# Shaping a minibinder for 8-oxo-dGTP diphosphatase

The target is an 8-oxo-dGTP diphosphatase from Verrucomicrobiota, a type of enzyme that breaks down oxidized nucleotides.

Target sequence: MPCRPDSSVCAQPVATAQPVPVVCAVIEQAGRVLIAQRPLTKLLPLKWEFPGGKVEPGEDPAAAIIREIREELGCTVVISRALTPFIHDYKTVVIQMIPFVCTLAPGSHPPHPHEHVAIAWLPPVELRAYDLAAADWPVVAALT

Starting 63-residue minibinder: QSPAHFRHVRRHARRKVAKSSLEEIEQMLQNLEDLGPASIERTSKAASRYLKRMIARRKAEQQ

Folding the sequences together gives this model.
Amino acid sequence: MPCRPDSSVCAQPVATAQPVPVVCAVIEQAGRVLIAQRPLTKLLPLKWEFPGGKVEPGEDPAAAIIREIREELGCTVVISRALTPFIHDYKTVVIQMIPFVCTLAPGSHPPHPHEHVAIAWLPPVELRAYDLAAADWPVVAALT
Amino acid sequence: QSPAHFRHVRRHARRKVAKSSLEEIEQMLQNLEDLGPASIERTSKAASRYLKRMIARRKAEQQ
Repeated sequence: MPCRPDSSVCAQPVATAQPVPVVCAVIEQAGRVLIAQRPLTKLLPLKWEFPGGKVEPGEDPAAAIIREIREELGCTVVISRALTPFIHDYKTVVIQMIPFVCTLAPGSHPPHPHEHVAIAWLPPVELRAYDLAAADWPVVAALT
Repeated sequence: QSPAHFRHVRRHARRKVAKSSLEEIEQMLQNLEDLGPASIERTSKAASRYLKRMIARRKAEQQ
């Protein structure tokens, strides 16, 4: 005699932490890419990163990166392509990294570190000399 | 790390401390210490020393 569970009792699963969607920009110019040094006020202080930030609720990731770069660097970017998103576990938080390759829009102001300690333009081969945040290394690998 | 970059880190730390509560400064120090020894650059060590001095100063001023 087959037995089916009683579906009138629904055990809701305990809410699990969802990865926090984070966008970043690989801003390319003249064979160089831009990295930025994280401020003391955030996790991973003073580490270098491809600049970006959290996607806000209901926000499209492409819109999020344009907003974040304008806020943090005072410049406007155009997305050239999206890279494959990936999950990174920082222990304190699990993120979904959503990277975009970008260029500066025509007529944009140059980047200026309004939030970051410093910025640097460098050939991609020189990235290995910098103390990048852990989640940014898979982004470097994807730039082939 | 260039001397100019070292000054940028110092200036940044001074600006952030000036705008921060004691609890916030203590959190900045904890976040630097959580990076661990392998990740500590010379500029990060200087920032940690500065933050420790500012924490001590503010605790003394609260008495």

The site centers on a largely nonpolar target loop, P39 to P45. Around it lie strand residues Q37, L46, K47, W48, V117 and A118, and loop residues Y130 and D131. The binder meets this surface with helices 1 and 2 and a loop.

All structures and binding outcomes here are computed predictions, with no experiment behind them. Each mutant is built from and compared with the baseline, the best design so far.

## H5F and H12F

Here's the takeaway for H5F with H12F: predicted binding deteriorates. Both helix 1 positions keep their packing, but position 5 loses its hydrogen bond to target Q37, and position 12 its bond to the target L40 backbone. Phenylalanine's ring has no polar group, which probably explains the cost.

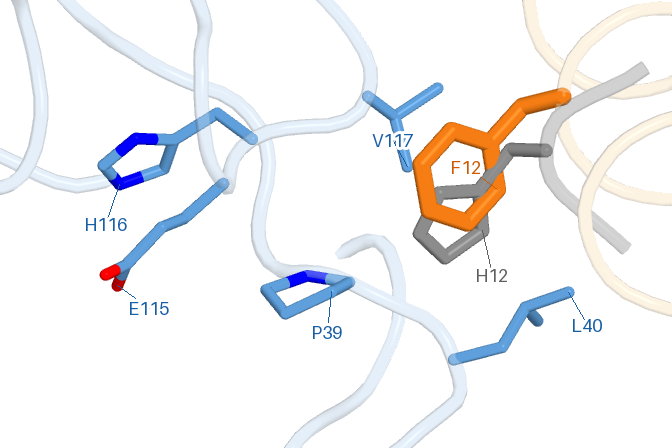
H12F, with the old side chain gray, the new one orange, and target residues including P39, L40 and V117 blue. Dashes in these pictures mark polar contacts in a single prediction; a bond that most other predictions lack is treated as absent in the text.

## K16R and M28Y

What K16R and M28Y produce is weaker predicted binding. R16 on helix 1 still meets target T41, and Y28 on helix 2 still lies against target L40 and T41. Their partners are unchanged, so the contacts do not explain the loss.

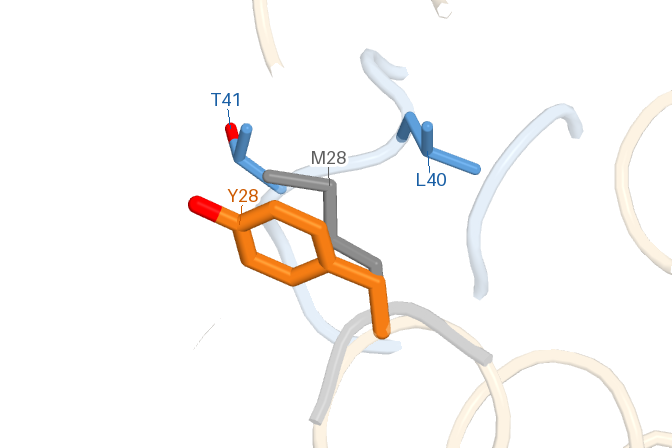
M28Y beside target L40 and T41.

## K16R and E41G

Once K16R and E41G are introduced, the binder is predicted to be neither tighter nor weaker. R16 keeps target T41. In the binder loop, glycine gives up packing against target D131 but also removes a like-charge pairing, and these effects may cancel.

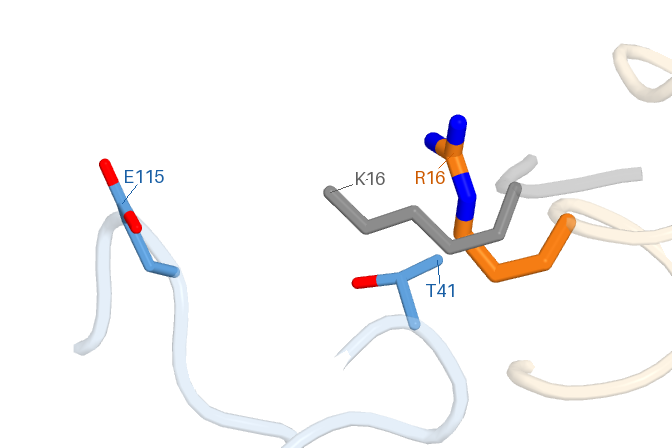
K16R near target T41 and E115.

## H12L and N31D

The takeaway for H12L with N31D: predicted binding deteriorates sharply. H12 rests against target P39, L40 and V117 and bonds to the L40 backbone, whereas leucine only grazes target H114 and E115 in a shifted pose. D31 on helix 2 keeps target P45, but its helix loses contact with target L40 and L44. H12 may help hold the binder in register.

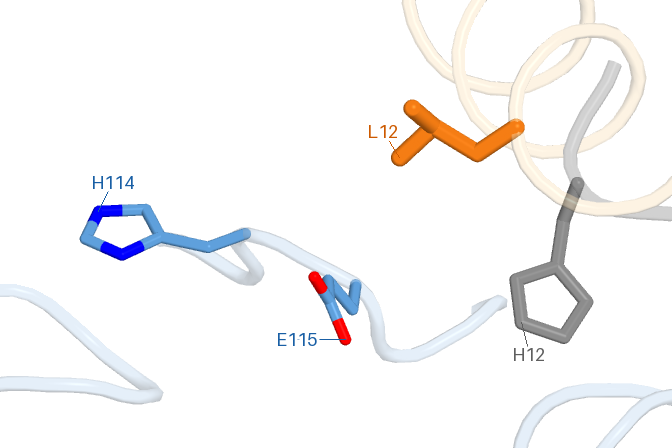
H12L near target H114 and E115, with the old binder laid onto the new pose.

## H12N and M28Q

H12N and M28Q produce far weaker predicted binding. No reliable bound arrangement emerges, so there are no new contacts to read. Both original residues touch target L40, and polar amides plausibly cover it poorly.

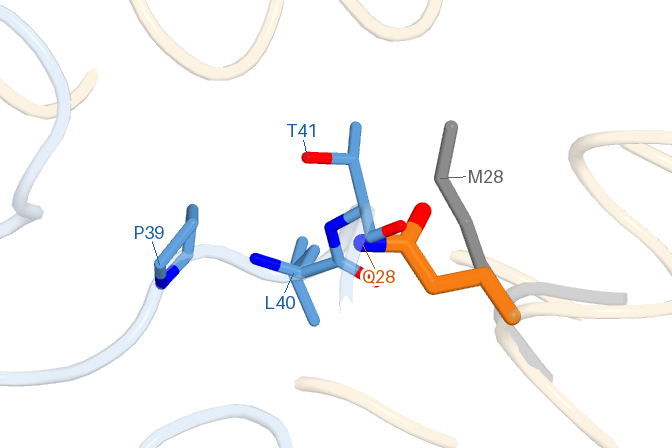
M28Q laid onto the earlier design's pose, near target P39, L40 and T41.

## L35D and T43R

With L35D and T43R in place, the modelled binder becomes weaker. On helix 2, L35 lies across target L44, P45 and K47. Aspartate keeps only K47, forming a salt bridge that apparently cannot repay the lost packing and a like charge near target D131. Position 43 on helix 3 merely brushes target L46 either way.

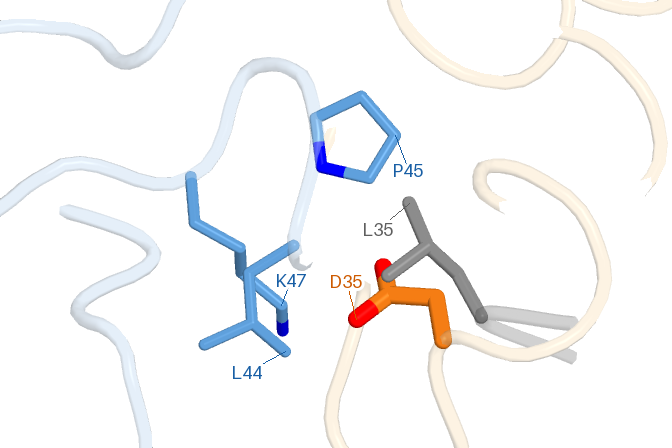
L35D beside target L44, P45 and K47.

## P3A and K16I

Here's the takeaway for P3A with K16I: predicted binding improves, and this mutant becomes the baseline. Position 3 has no lasting target contact, and I16 touches target T41 as lysine did. Binder H8 gains packing and a backbone hydrogen bond at target V117, but it also does so in mutants that fail to improve. Replacing proline may steady helix 1, though neither mutation is tested alone.

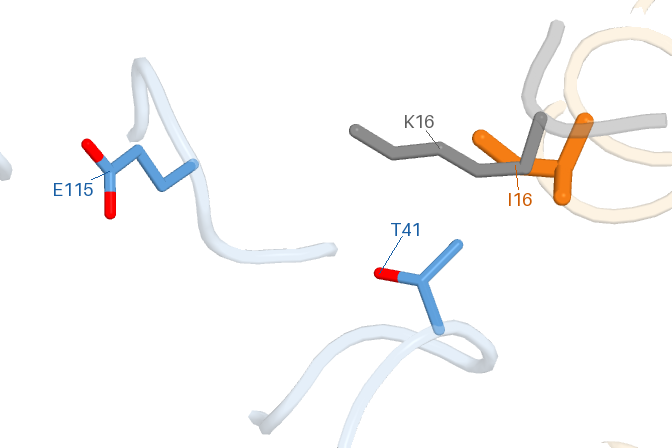
K16I near target T41 and E115.

## L35G and A47G

What L35G and A47G produce is weaker computed binding. G35 trades leucine's packing for a backbone hydrogen bond to target K47, while G47 on helix 3 loses a faint touch on target L40 and L46. Binder H12 and L32 also stop packing against target L40. Glycine may loosen both helices, too.

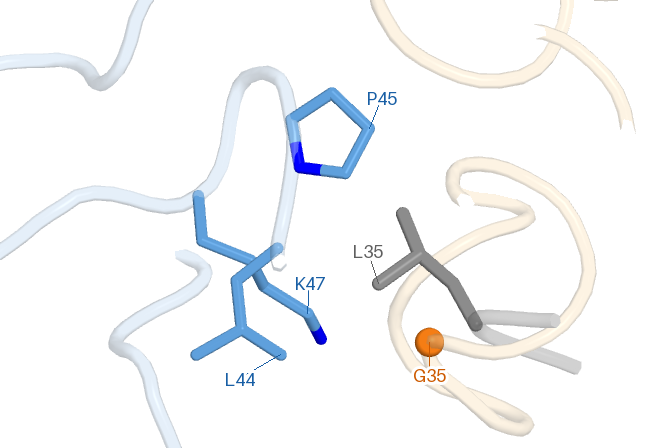
L35G beside target L44, P45 and K47.

## L32G and E41K

Once L32G and E41K are introduced, the binder is predicted to be far weaker, with no dependable pose. In the baseline, L32 on helix 2 covers target L40 and P45, and E41 touches target D131 and bonds to its backbone. Stripping away the leucine is a plausible cause, but the charge reversal may contribute.

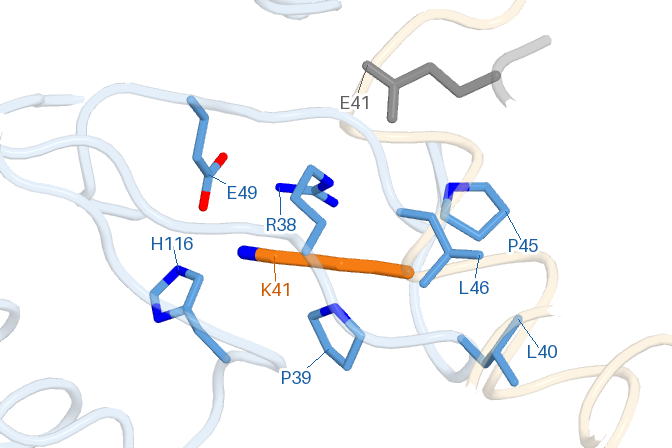
E41K laid onto the earlier design's pose, with target residues including R38, L40 and L46.

## R10M and M54E

For R10M with M54E, the takeaway is that predicted binding improves, giving a new baseline. Neither position 10 on helix 1 nor 54 on helix 3 holds the target, before or after. Binder L51 gains packing against target L40 while H12 loses it, so the contacts offer no clear explanation.

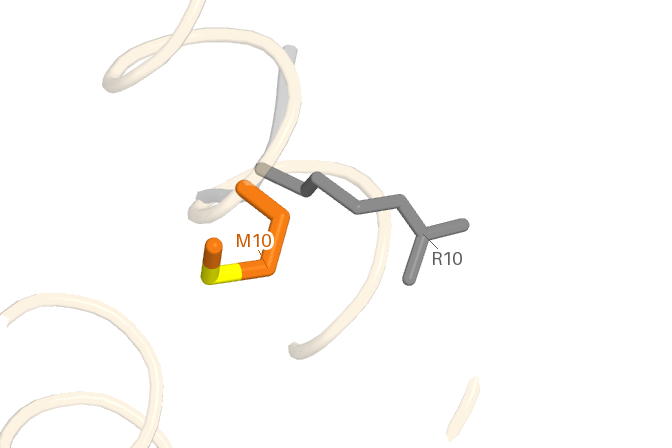
R10M, with no target residue close enough to draw.

## L32V and L35S

L32V and L35S produce essentially unaltered predicted binding and are not kept. V32 retains target P45 but loses L40, and S35 exchanges packing for a backbone hydrogen bond to target K47. New hydrogen bonds, from binder S39 to target D131 and binder T43 to target Q37, may compensate.

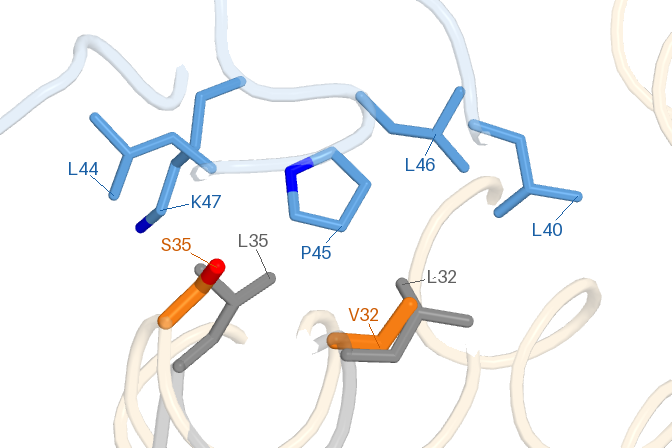
L35S and L32V among target L40, L44, P45, L46 and K47.

## A38K and E41Q

With A38K and E41Q in its loop, the modelled binder is neither tighter nor weaker, so the baseline stands. K38 loses a marginal contact with target D131. Q41 keeps D131 and adds hydrogen bonds to target W48 and the L46 backbone. Such bonds compete with water, which may be why they bring no clear gain.

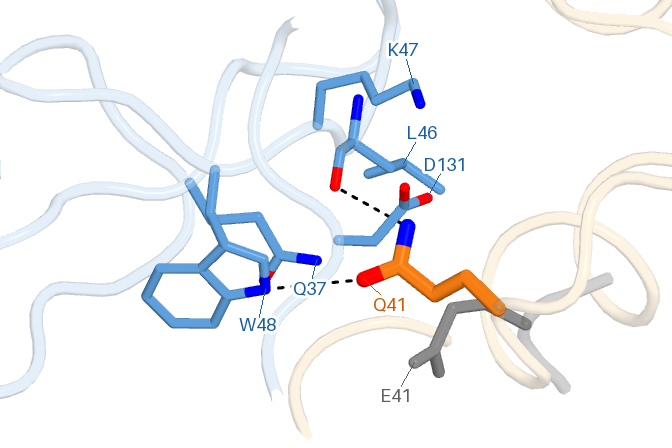
E41Q with target residues including L46, W48 and D131.

## H8I and L35Y

Here's the takeaway for H8I with L35Y: predicted binding holds steady, and the baseline stays. I8 on helix 1 touches target V117 but cannot keep histidine's hydrogen bond. Y35 keeps target L44 and swaps P45 and K47 for L43. Added packing elsewhere, on target L40 and L46, may balance the losses.

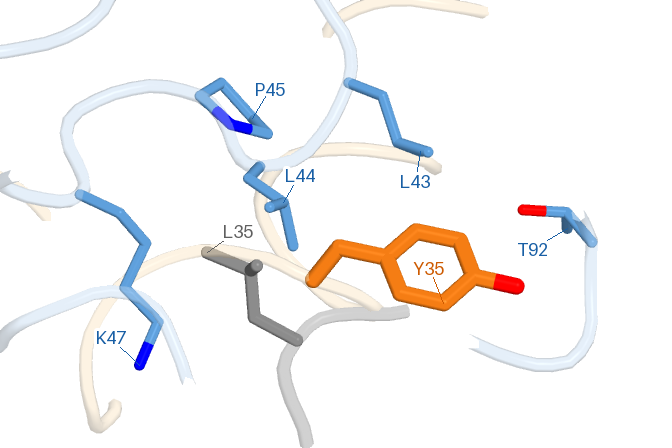
L35Y with target residues including L43, L44, P45 and K47.

## M28R and A47I

What M28R and A47I produce is about the same predicted binding, and neither is carried forward. R28 keeps target L40 and adds T41, perhaps because its long stem can mimic methionine. I47 reaches target L40 and L46, but binder L51 loses L40, so one contact may simply replace another.

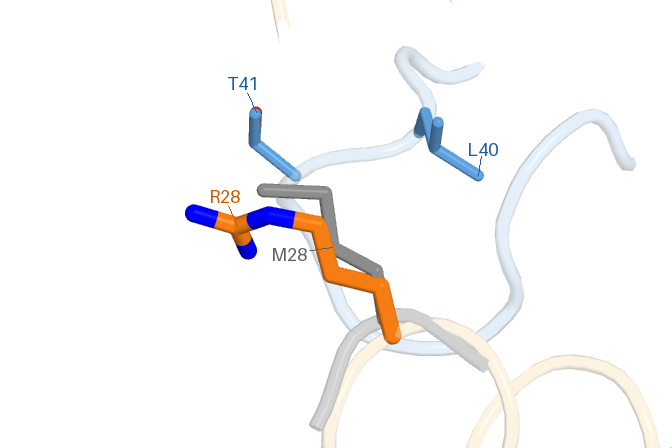
M28R beside target L40 and T41.

## H12Y and E41P

Once H12Y and E41P are introduced, the design becomes a tighter predicted binder and the new baseline. Y12 keeps target P39, V117 and the hydrogen bond to the L40 backbone, and restores packing against L40. P41 still touches target D131, while binder I16 and L51 lose their contacts. Tyrosine may fill the site better and proline may stiffen the loop, but their shares cannot be separated.

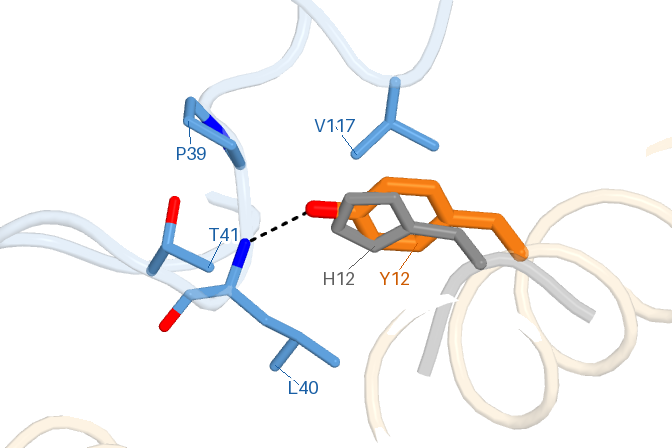
H12Y among target P39, L40, T41 and V117.

## L32V and L35F

The takeaway for L32V with L35F: predicted binding deteriorates greatly. V32 again loses target L40, and F35 leaves target P45 and K47 to lie against L43 and L44. Similar changes are tolerated separately on the previous baseline, but here they coincide without the same compensating contacts, a likely reason for the drop.

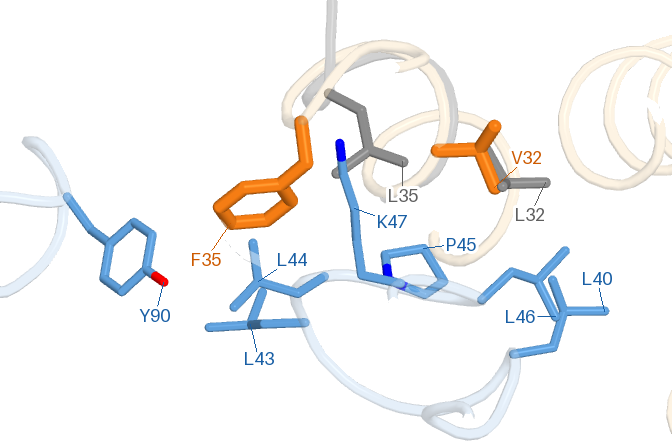
L35F and L32V with target residues including L40, L43, L44 and P45.

## Y12K and L35A

Y12K and L35A produce much weaker predicted binding. K12 retains only target V117, A35 retains only target L44, and binder V9 loses target L46. Both helices seem to give up much of their hold on the central target loop.

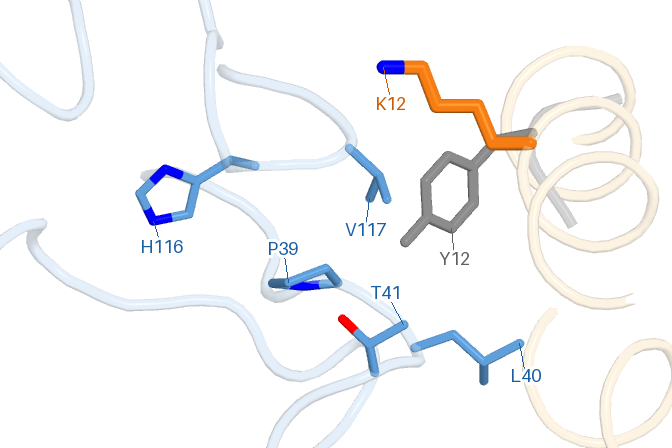
Y12K with target residues including P39, L40 and V117.

## Y12L and S39K

Once Y12L and S39K are introduced, the binder is expected to be far weaker. L12 keeps target V117 but loses P39, L40 and the backbone hydrogen bond. Binder loop position 39 has no stable target contact in either form, which suggests that losing tyrosine matters more.

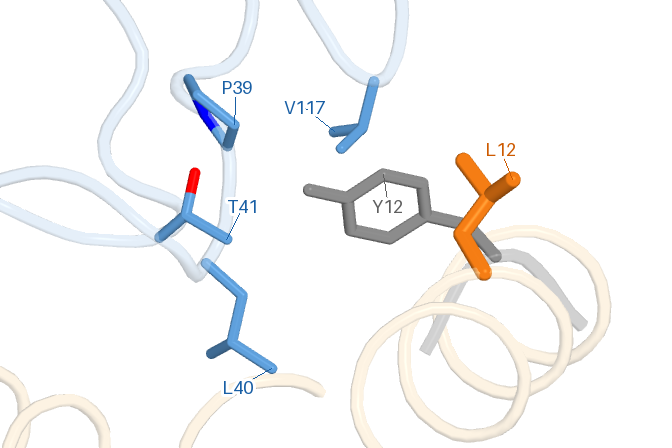
Y12L among target P39, L40, T41 and V117.

## What this target wants

The best design carries P3A, R10M, H12Y, K16I, E41P and M54E, and is predicted to bind far better than the start, with a confidently modelled interface.

Final sequence: QSAAHFRHVMRYARRIVAKSSLEEIEQMLQNLEDLGPASIPRTSKAASRYLKREIARRKAEQQ

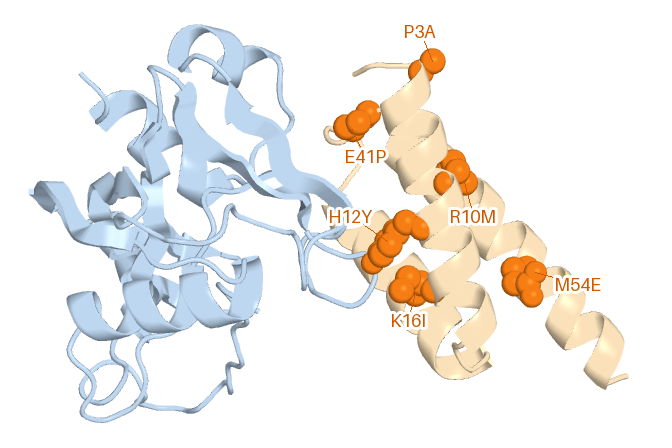
The final complex, with the target pale blue, the binder pale orange, and side chains that differ from the start as orange spheres.

The predictions favor a ring that can also hydrogen bond at binder position 12: tyrosine or histidine, lying against target P39 and V117 and bonding to the L40 backbone. Along helix 1, H5 bonds to target Q37 and rests on W48, H8 bonds to the target V117 backbone, and V9 covers target L46.

On helix 2, they favor nonpolar M28, L32 and L35 against target L40, T41, L44, P45 and K47, with binder N31 also touching P45. Alternatives at these three positions at best break even, and only alongside new contacts elsewhere. Binder position 41 is more permissive: the best design sets proline against target D131, and mutants with glycine or glutamine hold steady.

Because the mutations come in pairs, the cautions are inferences. The predictions argue against phenylalanine, leucine, asparagine or lysine at binder position 12, glycine at 32 or 35, and trading the packing of L35 for a salt bridge.